# Fitting a minibinder to type III pantothenate kinase

A phenylalanine sits on a surface helix of type III pantothenate kinase from Cereibacter sphaeroides, in a patch rich in arginine and lysine. This patch is the target of a 63-residue minibinder.

Target sequence: MLLAIDCGNTNTVFSIWDGTQFLATWRIATDHKRTADEYHVWLSTLLSLTRIEARITEAVISSTVPRVVFNLRVLCNRYYDCRPLVVGKPECRLPVAPRVDQGTTVGPDRLVNTVAGYHLHGGNLIVVDFGTATTFDVVDADGAYIGGVIAPGVNLSLEALHMAAAALPHVDVTKPPHAIGTNTVACIQSGVYWGYIGLVEGIVRQIRLERHAPMKVIATGGLAPLFDQGFDLFDKVEDDLTMQGLVLIHQYNKELE

Starting binder: MLTVKFKNKSGDEFTIEAPDEEEVAEIVEIAERVRAGESIKNVEEFTEEELDAAFDLAWFLDR

Predicted structure:
């Protein structure tokens, strides 16, 4: 079986792929100090609890936290007798070619999402990811990664507001019943909800103007369904986009062997 | 920049490149700790390049 690992700044996500479908997905807080043995105990317990008896024999890793990769590679070597494919390393070939300024490094998570997005939807495409940051990644009609936009994440914006005005309460991201809030909580909820709809619409509009082309917009990330309520903001919300991209990258590299 | 060659039990060769002898020694130490079954908890004390080289060396030497 293939172990797909998406290590973000906040959460590390582990999925088991059997060659045709994902059998399980688990999340743990990202911690660069977590050892290979700790990962093994955790994964072994979860595999046992879900009664998945298949052996892990291959792995693929994408990480925005480089130092976590070492112990994930040790995990795979020590317990699964395999050398994981790591997105962003020279041995990992990508089916998407970046067309960015010389010396620019695109985050591996952004490239993984564009691989999956292009595979599922084709180009001209905008991939919106509601993660730690809110990112927009642009794929042209030929499948080239031509650049993107990085905006603050929804939760980061809420934290920044609380830090700047400590008297303001902590607020969950929800759709308010009215645009005009009549109490502090409602004001914050409205500003975040409608503000991020406007942020997405504004950025997509500018990208479409610059491209002079129709563009599909797909969204991913845990908050994407919240912003897909009754608006034509996204053509599709893809829940497992990153994990699908990792499987596709692994398959692509296996076919090059 | 130093180029250092290693040989495994099968007679294969592996090469690492490092700025100096001190970094080569650090890479070798990390690799041997991994091969001995030790957990590396202080990963933040090493560069990404050192950790990559150490893992590759450990994998190679166990072949």
């Amino acid at each position: 079986m293939l172990l797909a690992i998406d290590c973000g700044n906040t959460n590390t996500v582990f999925s088991i792929w059997d060659g045709t479908q994902f059998l399980a997905t688990w999340r743990i807080a990202t911690d660069h100090k977590r050892t290979a043995d700790e990962y093994h105990v955790w994964l072994s317990t979860l595999l046992s609890l879900t009664r998945i008896e298949a052996r892990i024999t291959e792995a693929v890793i994408s990480s925005t936290v480089p130092r976590v990769v070492f112990n994930l590679r040790v995990l795979c070597n020590r317990y699964y007798d395999c050398r994981p494919l790591v997105v962003g390393k020279p041995e990992c070939r990508l089916p998407v070619a970046p067309r960015v300024d010389q010396g620019t490094t695109v985050g591996p998570d952004r490239l993984v999402n564009t691989v999956a997005g292009y595979h599922l939807h084709g180009g001209n495409l905008i991939v919106v990811d509601f993660g730690t940051a809110t990112t927009f990644d642009v794929v042209d009609a030929d499948g080239a990664y031509i650049g993107g936009v990085i905006a603050p994440g929804v939760n980061l914006s809420l934290e920044a507001l609380h830090m700047a005005a400590a008297a303001l309460p902590h607020v969950d991201v929800t759709k308010p019943p009215h645009a005009i809030g009549t109490n502090t909580v409602a004001c914050i909820q409205s500003g975040v909800y409608w503000g991020y709809i406007g942020l997405v619409e504004g950025i997509v509009r500018q990208i479409r103007l610059e491209r002079h082309a129709p563009m599909k917009v797909i969204a991913t990330g845990g908050l994407a369904p919240l912003f897909d309520q009754g608006f034509d903001l996204f053509d599709k919300v893809e829940d497992d986009l990153t994990m699908q991209g990792l499987v596709l990258i692994h398959q692509y590299n296996k076919e090059l062997e | 920049m130093l180029t250092v060659k290693f040989k495994n039990k099968s007679g294969d060769e592996f090469t690492i490149e490092a700025p100096d002898e001190e970094e080569v020694a650090e890479i070798v130490e990390i690799a041997e700790r991994v091969r001995a079954g030790e957990s590396i908890k202080n990963v933040e004390e090493f560069t990404e390049e050192e950790l990559d080289a150490a893992f590759d060396l450990a994998w190679f030497l166990d072949r």

All structures and binding effects here are computed, and only experiments could confirm them. Each step makes a substitution in the current lead, the best binder so far.

## Step 1: Trp59Gln

Q: Does the Trp59Gln variant retain less predicted affinity than the starting binder?

A: Yes, far less. Trp59, on the binder's second helix, lies against the target's Asn77, Cys82 and Arg83. With glutamine, no reliable bound arrangement emerges, probably because a small polar amide cannot replace a broad aromatic ring. Tryptophan stays.

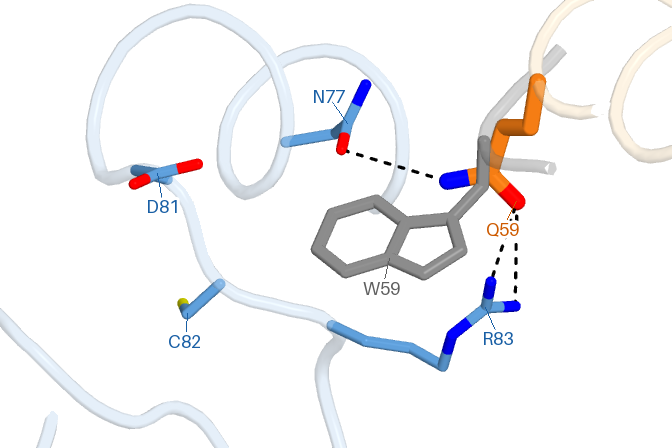
Trp59Gln, with the old side chain gray, the new one orange, and target residues Asn77, Asp81, Cys82 and Arg83 blue. Each close-up shows one of several predicted models, with close polar atoms joined by dashes; the text counts only contacts that most of the models share.

## Step 2: Leu51Met

Q: Does Leu51Met affect how the binder binds?

A: It seems to: predicted binding weakens. Leu51, on the binder's second helix, touches the target's Phe70, whereas the methionine variant cannot be placed with confidence. Methionine is also hydrophobic, so its longer, more flexible shape may be the problem. The current lead stands.

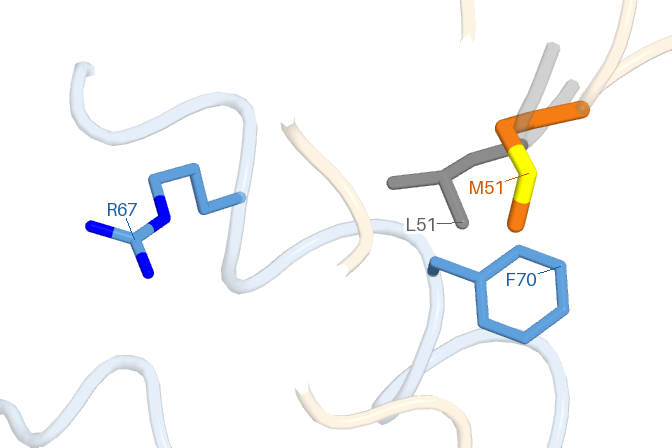
Leu51Met beside target Arg67 and Phe70.

## Step 3: Val43Ile

Q: Suppose Val43Ile is introduced. What happens to binding?

A: Little change is predicted. The binder's loop residue Val43 touches target His32 and makes a backbone hydrogen bond to target Arg67. Isoleucine adds packing against target Arg67 and Phe70, but that hydrogen bond disappears, as does one between binder Ile40 and target Asn71. Gains and losses plausibly cancel, and the substitution is not adopted.

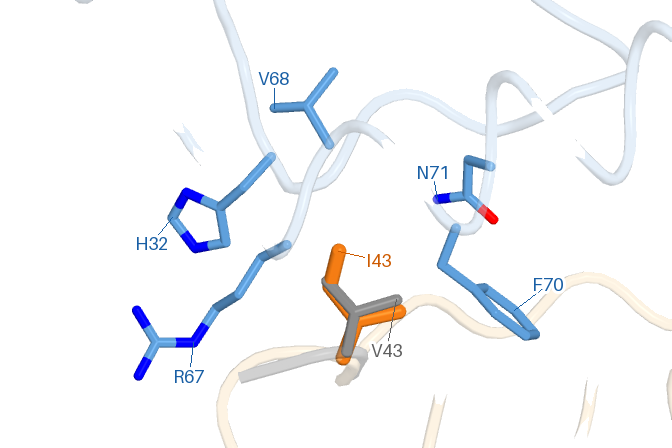
Val43Ile among target His32, Arg67, Phe70 and Asn71.

## Step 4: Leu51Phe

Q: Which way does predicted affinity move with Leu51Phe?

A: Sharply downward. Leucine rests against target Phe70, but phenylalanine yields no convincing complex. Although aromatic rings often pair well, a bulky, rigid ring may not fit the space that leucine fills. Leucine remains.

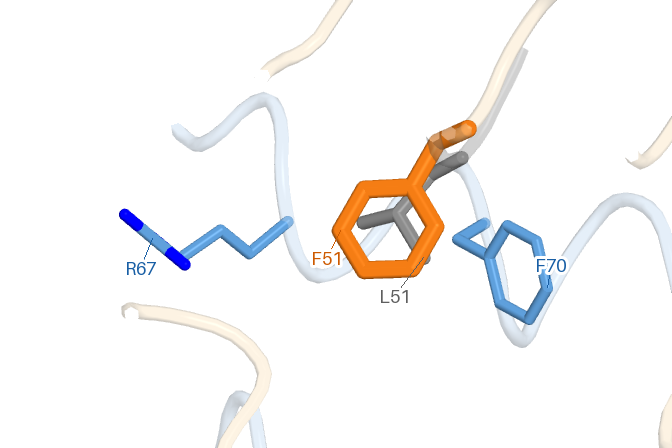
Leu51Phe beside target Arg67 and Phe70.

## Step 5: Glu48Gln

Q: Is the Glu48Gln variant expected to bind more tightly or more loosely than the current lead?

A: Neither; it is predicted to bind about as well. Glu48, on the binder's second helix, touches target Pro66 and forms a salt bridge with target Lys89. Glutamine keeps the proline contact and loses the bridge, suggesting that this charge pair adds little. The current lead is unchanged.

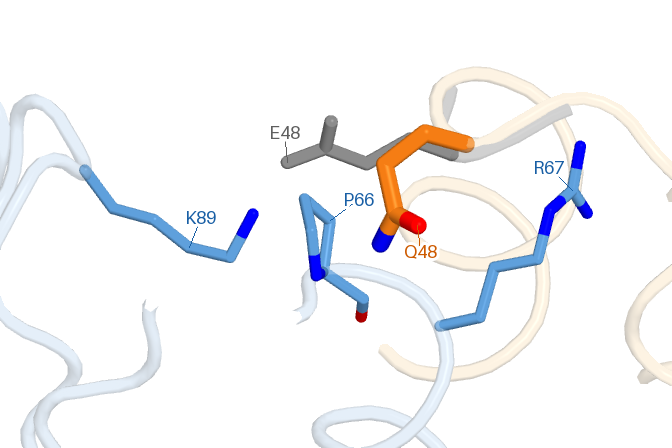
Glu48Gln with target Pro66, Arg67 and Lys89.

## Step 6: Ala54Ile

Q: Is predicted binding diminished in the Ala54Ile variant?

A: No; it is enhanced. Ala54, on the binder's second helix, has no lasting contact with the target, while isoleucine reaches target Phe70. Binder Phe55 also gains contact with target Arg83, though binder Ile30 and Val34 lose touch with Phe70. The larger hydrophobic side chain probably covers the ring more effectively. Ala54Ile is carried forward.

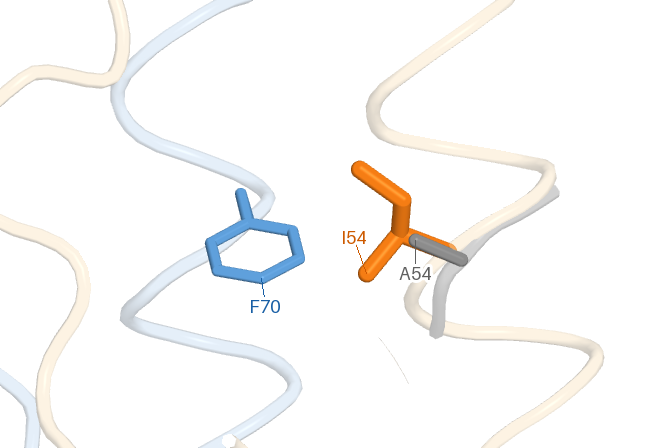
Ala54Ile next to target Phe70.

## Step 7: Phe55Trp

Q: Does the Phe55Trp variant retain less predicted affinity than the current lead?

A: Yes, it retains less. Phe55, on the binder's second helix, meets target Phe70, Arg73, Val74, Asn77 and Arg83, and tryptophan keeps all but Arg83. Binder Val34 shifts from target Val74 to Phe70, and both it and binder Glu38 lose backbone hydrogen bonds to target Arg78. The bigger ring may push that edge of the interface out of place. Phenylalanine stays.

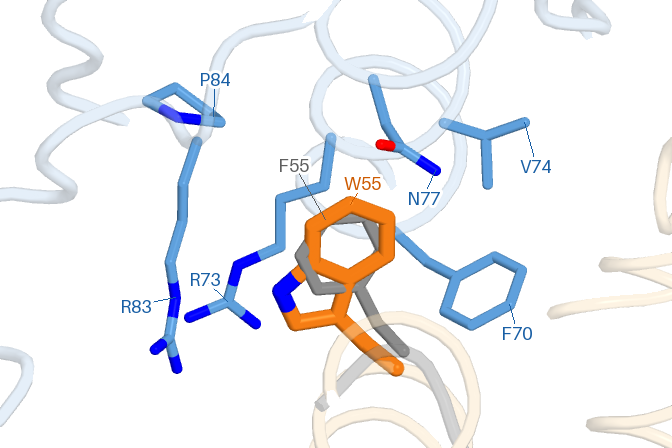
Phe55Trp among target Phe70, Arg73, Val74, Asn77 and Arg83.

## Step 8: Trp59Ser

Q: Does Trp59Ser make a difference to binding?

A: It seems to: predicted binding weakens greatly. Tryptophan spans target Asn77, Asp81, Cys82 and Arg83 in the current lead, and the serine variant finds no dependable position on the target. As with glutamine, losing the broad ring is the likely cause. The substitution is dropped.

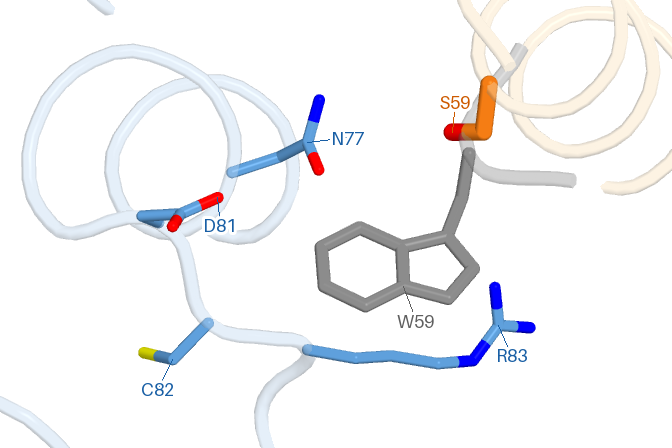
Trp59Ser with target Asn77, Asp81, Cys82 and Arg83.

## Step 9: Asp52Lys

Q: Suppose the binder carries Asp52Lys. What happens to binding?

A: It is predicted to weaken severely. Asp52, on the binder's second helix, forms salt bridges with target Arg73 and Lys89. Lysine leaves the complex uncertain, presumably because a positive side chain turns that attraction into repulsion. Aspartate is retained.

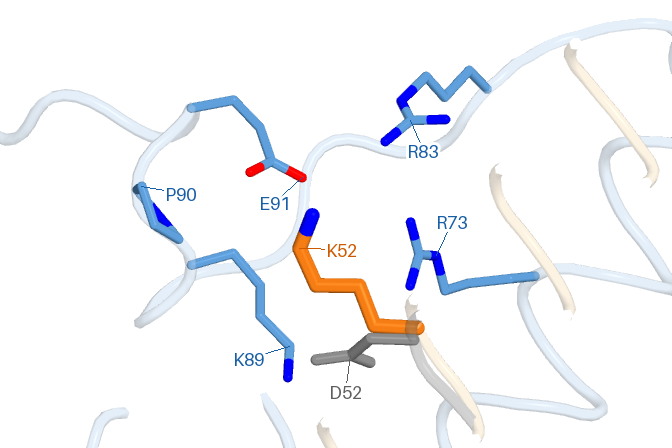
Asp52Lys, laid onto the earlier design's pose, near target Arg73, Arg83 and Lys89.

## Step 10: Leu51Val

Q: In which direction does computed affinity move with Leu51Val?

A: Downward. Binder Leu51 now touches target Arg67 as well as Phe70, while valine gives no trustworthy placement and may be too short to reach them. Together with methionine and phenylalanine, it suggests that this position needs leucine's particular shape. Leucine stays.

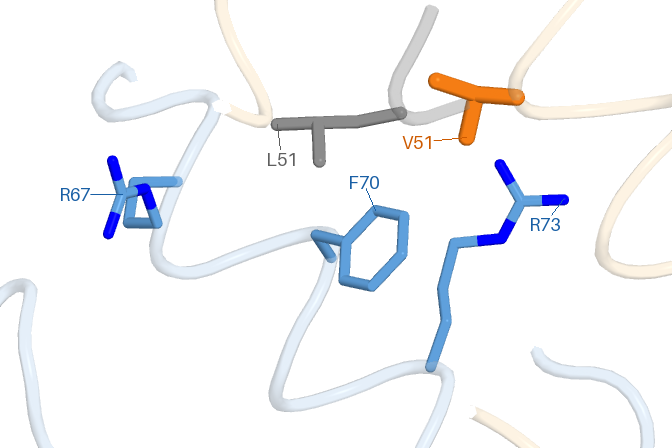
Leu51Val near target Arg67, Phe70 and Arg73.

## Step 11: Val43Glu

Q: Is the Val43Glu variant predicted to bind more tightly or more loosely than the current lead?

A: Much more loosely. Valine sits against target His32 and has a backbone hydrogen bond to target Arg67, but glutamate produces no well-defined complex. Despite the positive arginine nearby, this spot appears to need nonpolar packing. The current lead holds.

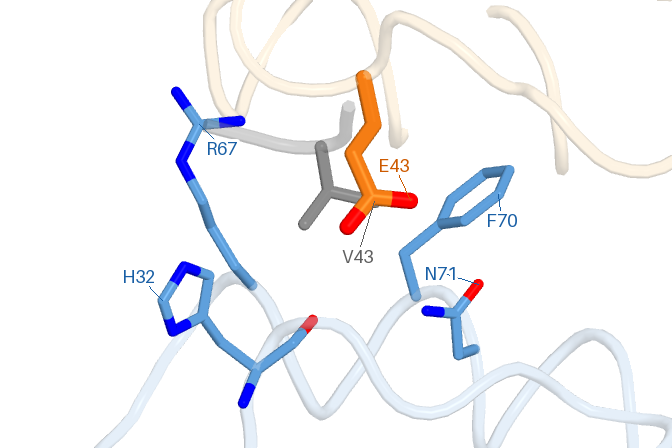
Val43Glu among target His32, Arg67, Phe70 and Asn71.

## Step 12: Val28Glu

Q: Is modelled binding diminished in the Val28Glu variant?

A: Yes, diminished. Position 28, on the binder's first helix, makes no consistent target contact with either side chain. Binder Trp59 loses touch with target Asp81, but the contacts do not show why, and an indirect effect on the binder's fold is only a possibility. Valine is kept.

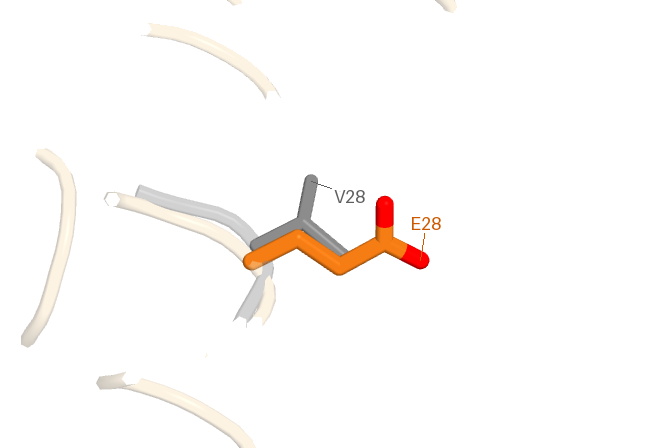
Val28Glu, with no target residue close enough to draw.

## Step 13: Val43Ala

Q: Does the Val43Ala variant retain less computed affinity than the current lead?

A: Yes, far less. Valine engages target His32 and Arg67, whereas alanine leaves the binder's placement in doubt. Alanine adds no charge, so the loss suggests that the loop needs hydrophobic bulk here. The substitution is set aside.

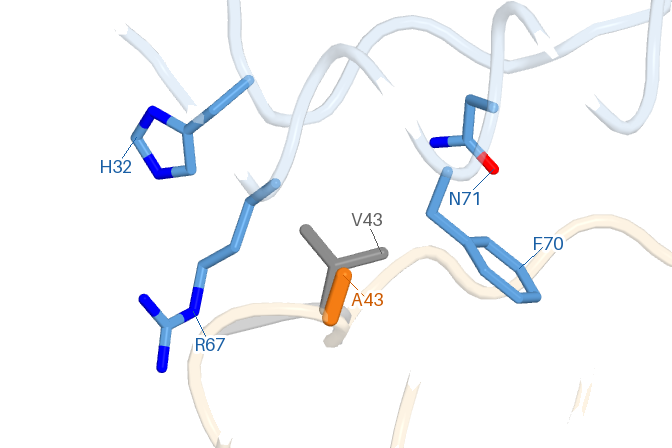
Val43Ala with target His32, Arg67, Phe70 and Asn71.

## Step 14: Val43Ile

Q: Does Val43Ile affect binding in the current lead, which carries Ala54Ile?

A: It seems to: predicted binding improves. Isoleucine keeps valine's contact with target His32 and again adds packing against target Arg67 and Phe70. This time the backbone hydrogen bond to Arg67 survives, although binder Ser39 loses a hydrogen bond to target Asp37. Keeping the Arg67 bond may explain the difference from step 3: a substitution's value can depend on the rest of the binder. Val43Ile is carried forward.

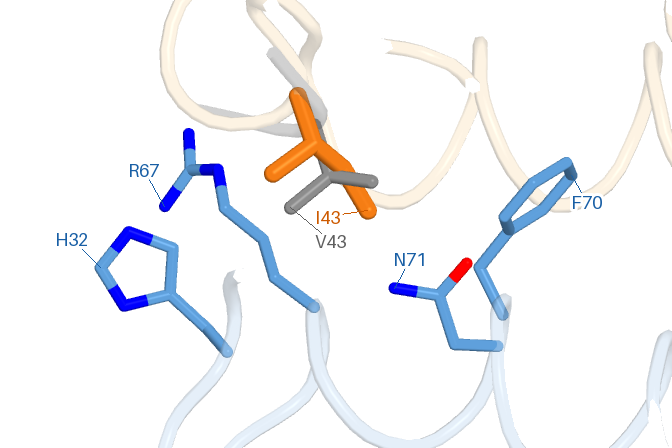
Val43Ile beside target His32, Arg67, Phe70 and Asn71.

## Step 15: Ser10His

Q: Suppose Ser10His is introduced. What becomes of binding?

A: Little change is expected. Neither serine nor histidine in this binder loop makes lasting contact with the target, which fits the neutral result. Serine stays.

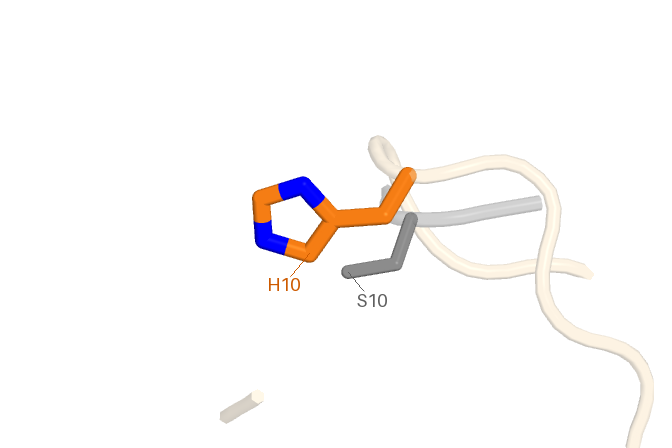
Ser10His, with no target residue near enough to show.

## Step 16: Trp59Tyr

Q: Which way does predicted affinity move with Trp59Tyr?

A: It stays about level. Tyrosine keeps tryptophan's contacts with target Asn77 and Arg83 but not Cys82. The binder also loses contacts from Val34 to target Val74 and from Ile43 to target Arg67, along with Asp62's hydrogen bond to target Asn77. Given how glutamine and serine fare, an aromatic ring seems to be what matters most. The current lead keeps tryptophan.

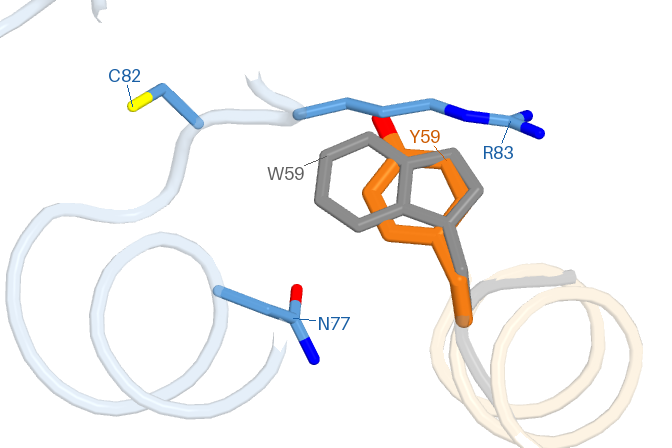
Trp59Tyr with target Asn77, Cys82 and Arg83.

## Step 17: Ala58Ile

Q: Is the Ala58Ile variant expected to bind more tightly or more loosely than the current lead?

A: More tightly. Ala58, a helical turn beyond binder Ile54, has no persistent target contact. Isoleucine reaches target Phe70 with no loss elsewhere, probably shielding more of the ring from water. Ala58Ile is carried forward.

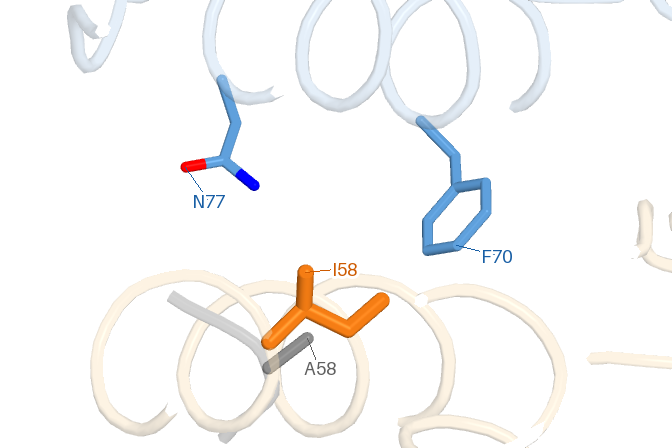
Ala58Ile near target Phe70 and Asn77.

## Step 18: Phe46Asp

Q: Is predicted binding diminished in the Phe46Asp variant?

A: Yes, diminished. The binder's loop residue Phe46 makes a backbone hydrogen bond to target Arg67, while aspartate holds no stable contact. Binder Ile40 also leaves target Phe70. New contacts from binder Ser39, Lys41 and Leu51 to target Asp37, Thr35 and Pro66, respectively, do not compensate. The Phe46 ring may help shape the loop, and it stays.

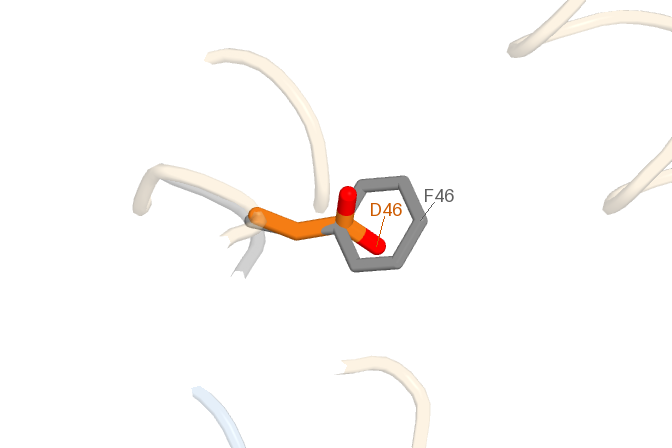
Phe46Asp, with no target residue close enough to draw.

## What this target wants

The best design combines Val43Ile, Ala54Ile and Ala58Ile. It has a confidently modelled interface and is predicted to bind far better than the starting binder.

Final binder: MLTVKFKNKSGDEFTIEAPDEEEVAEIVEIAERVRAGESIKNIEEFTEEELDAIFDLIWFLDR

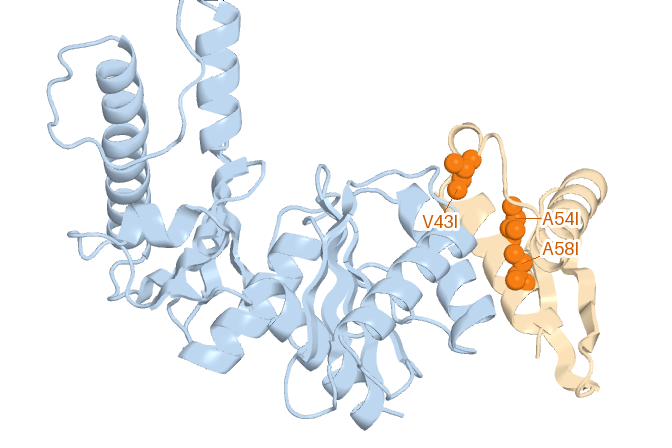
The final complex, with the target pale blue, the binder pale orange and the changed side chains as orange spheres.

The predictions favor surrounding target Phe70 with branched hydrophobic side chains: isoleucine at binder positions 54 and 58, leucine at 51, and isoleucine at 43, which helps once Ile54 is present. On the binder's second helix they also favor phenylalanine at 55, tryptophan or tyrosine at 59, and aspartate at 52 facing target Arg73 and Lys89. Binder Phe46 is worth keeping, while the charge at 48 appears dispensable.

In the binder, the predictions argue against alanine or glutamate at 43, a positive charge at 52, smaller polar residues at 59, and acidic residues at 28 or 46, even though the site is positively charged. Hydrophobic side chains must also fit, since tryptophan at 55 and methionine, phenylalanine or valine at 51 all lower predicted binding.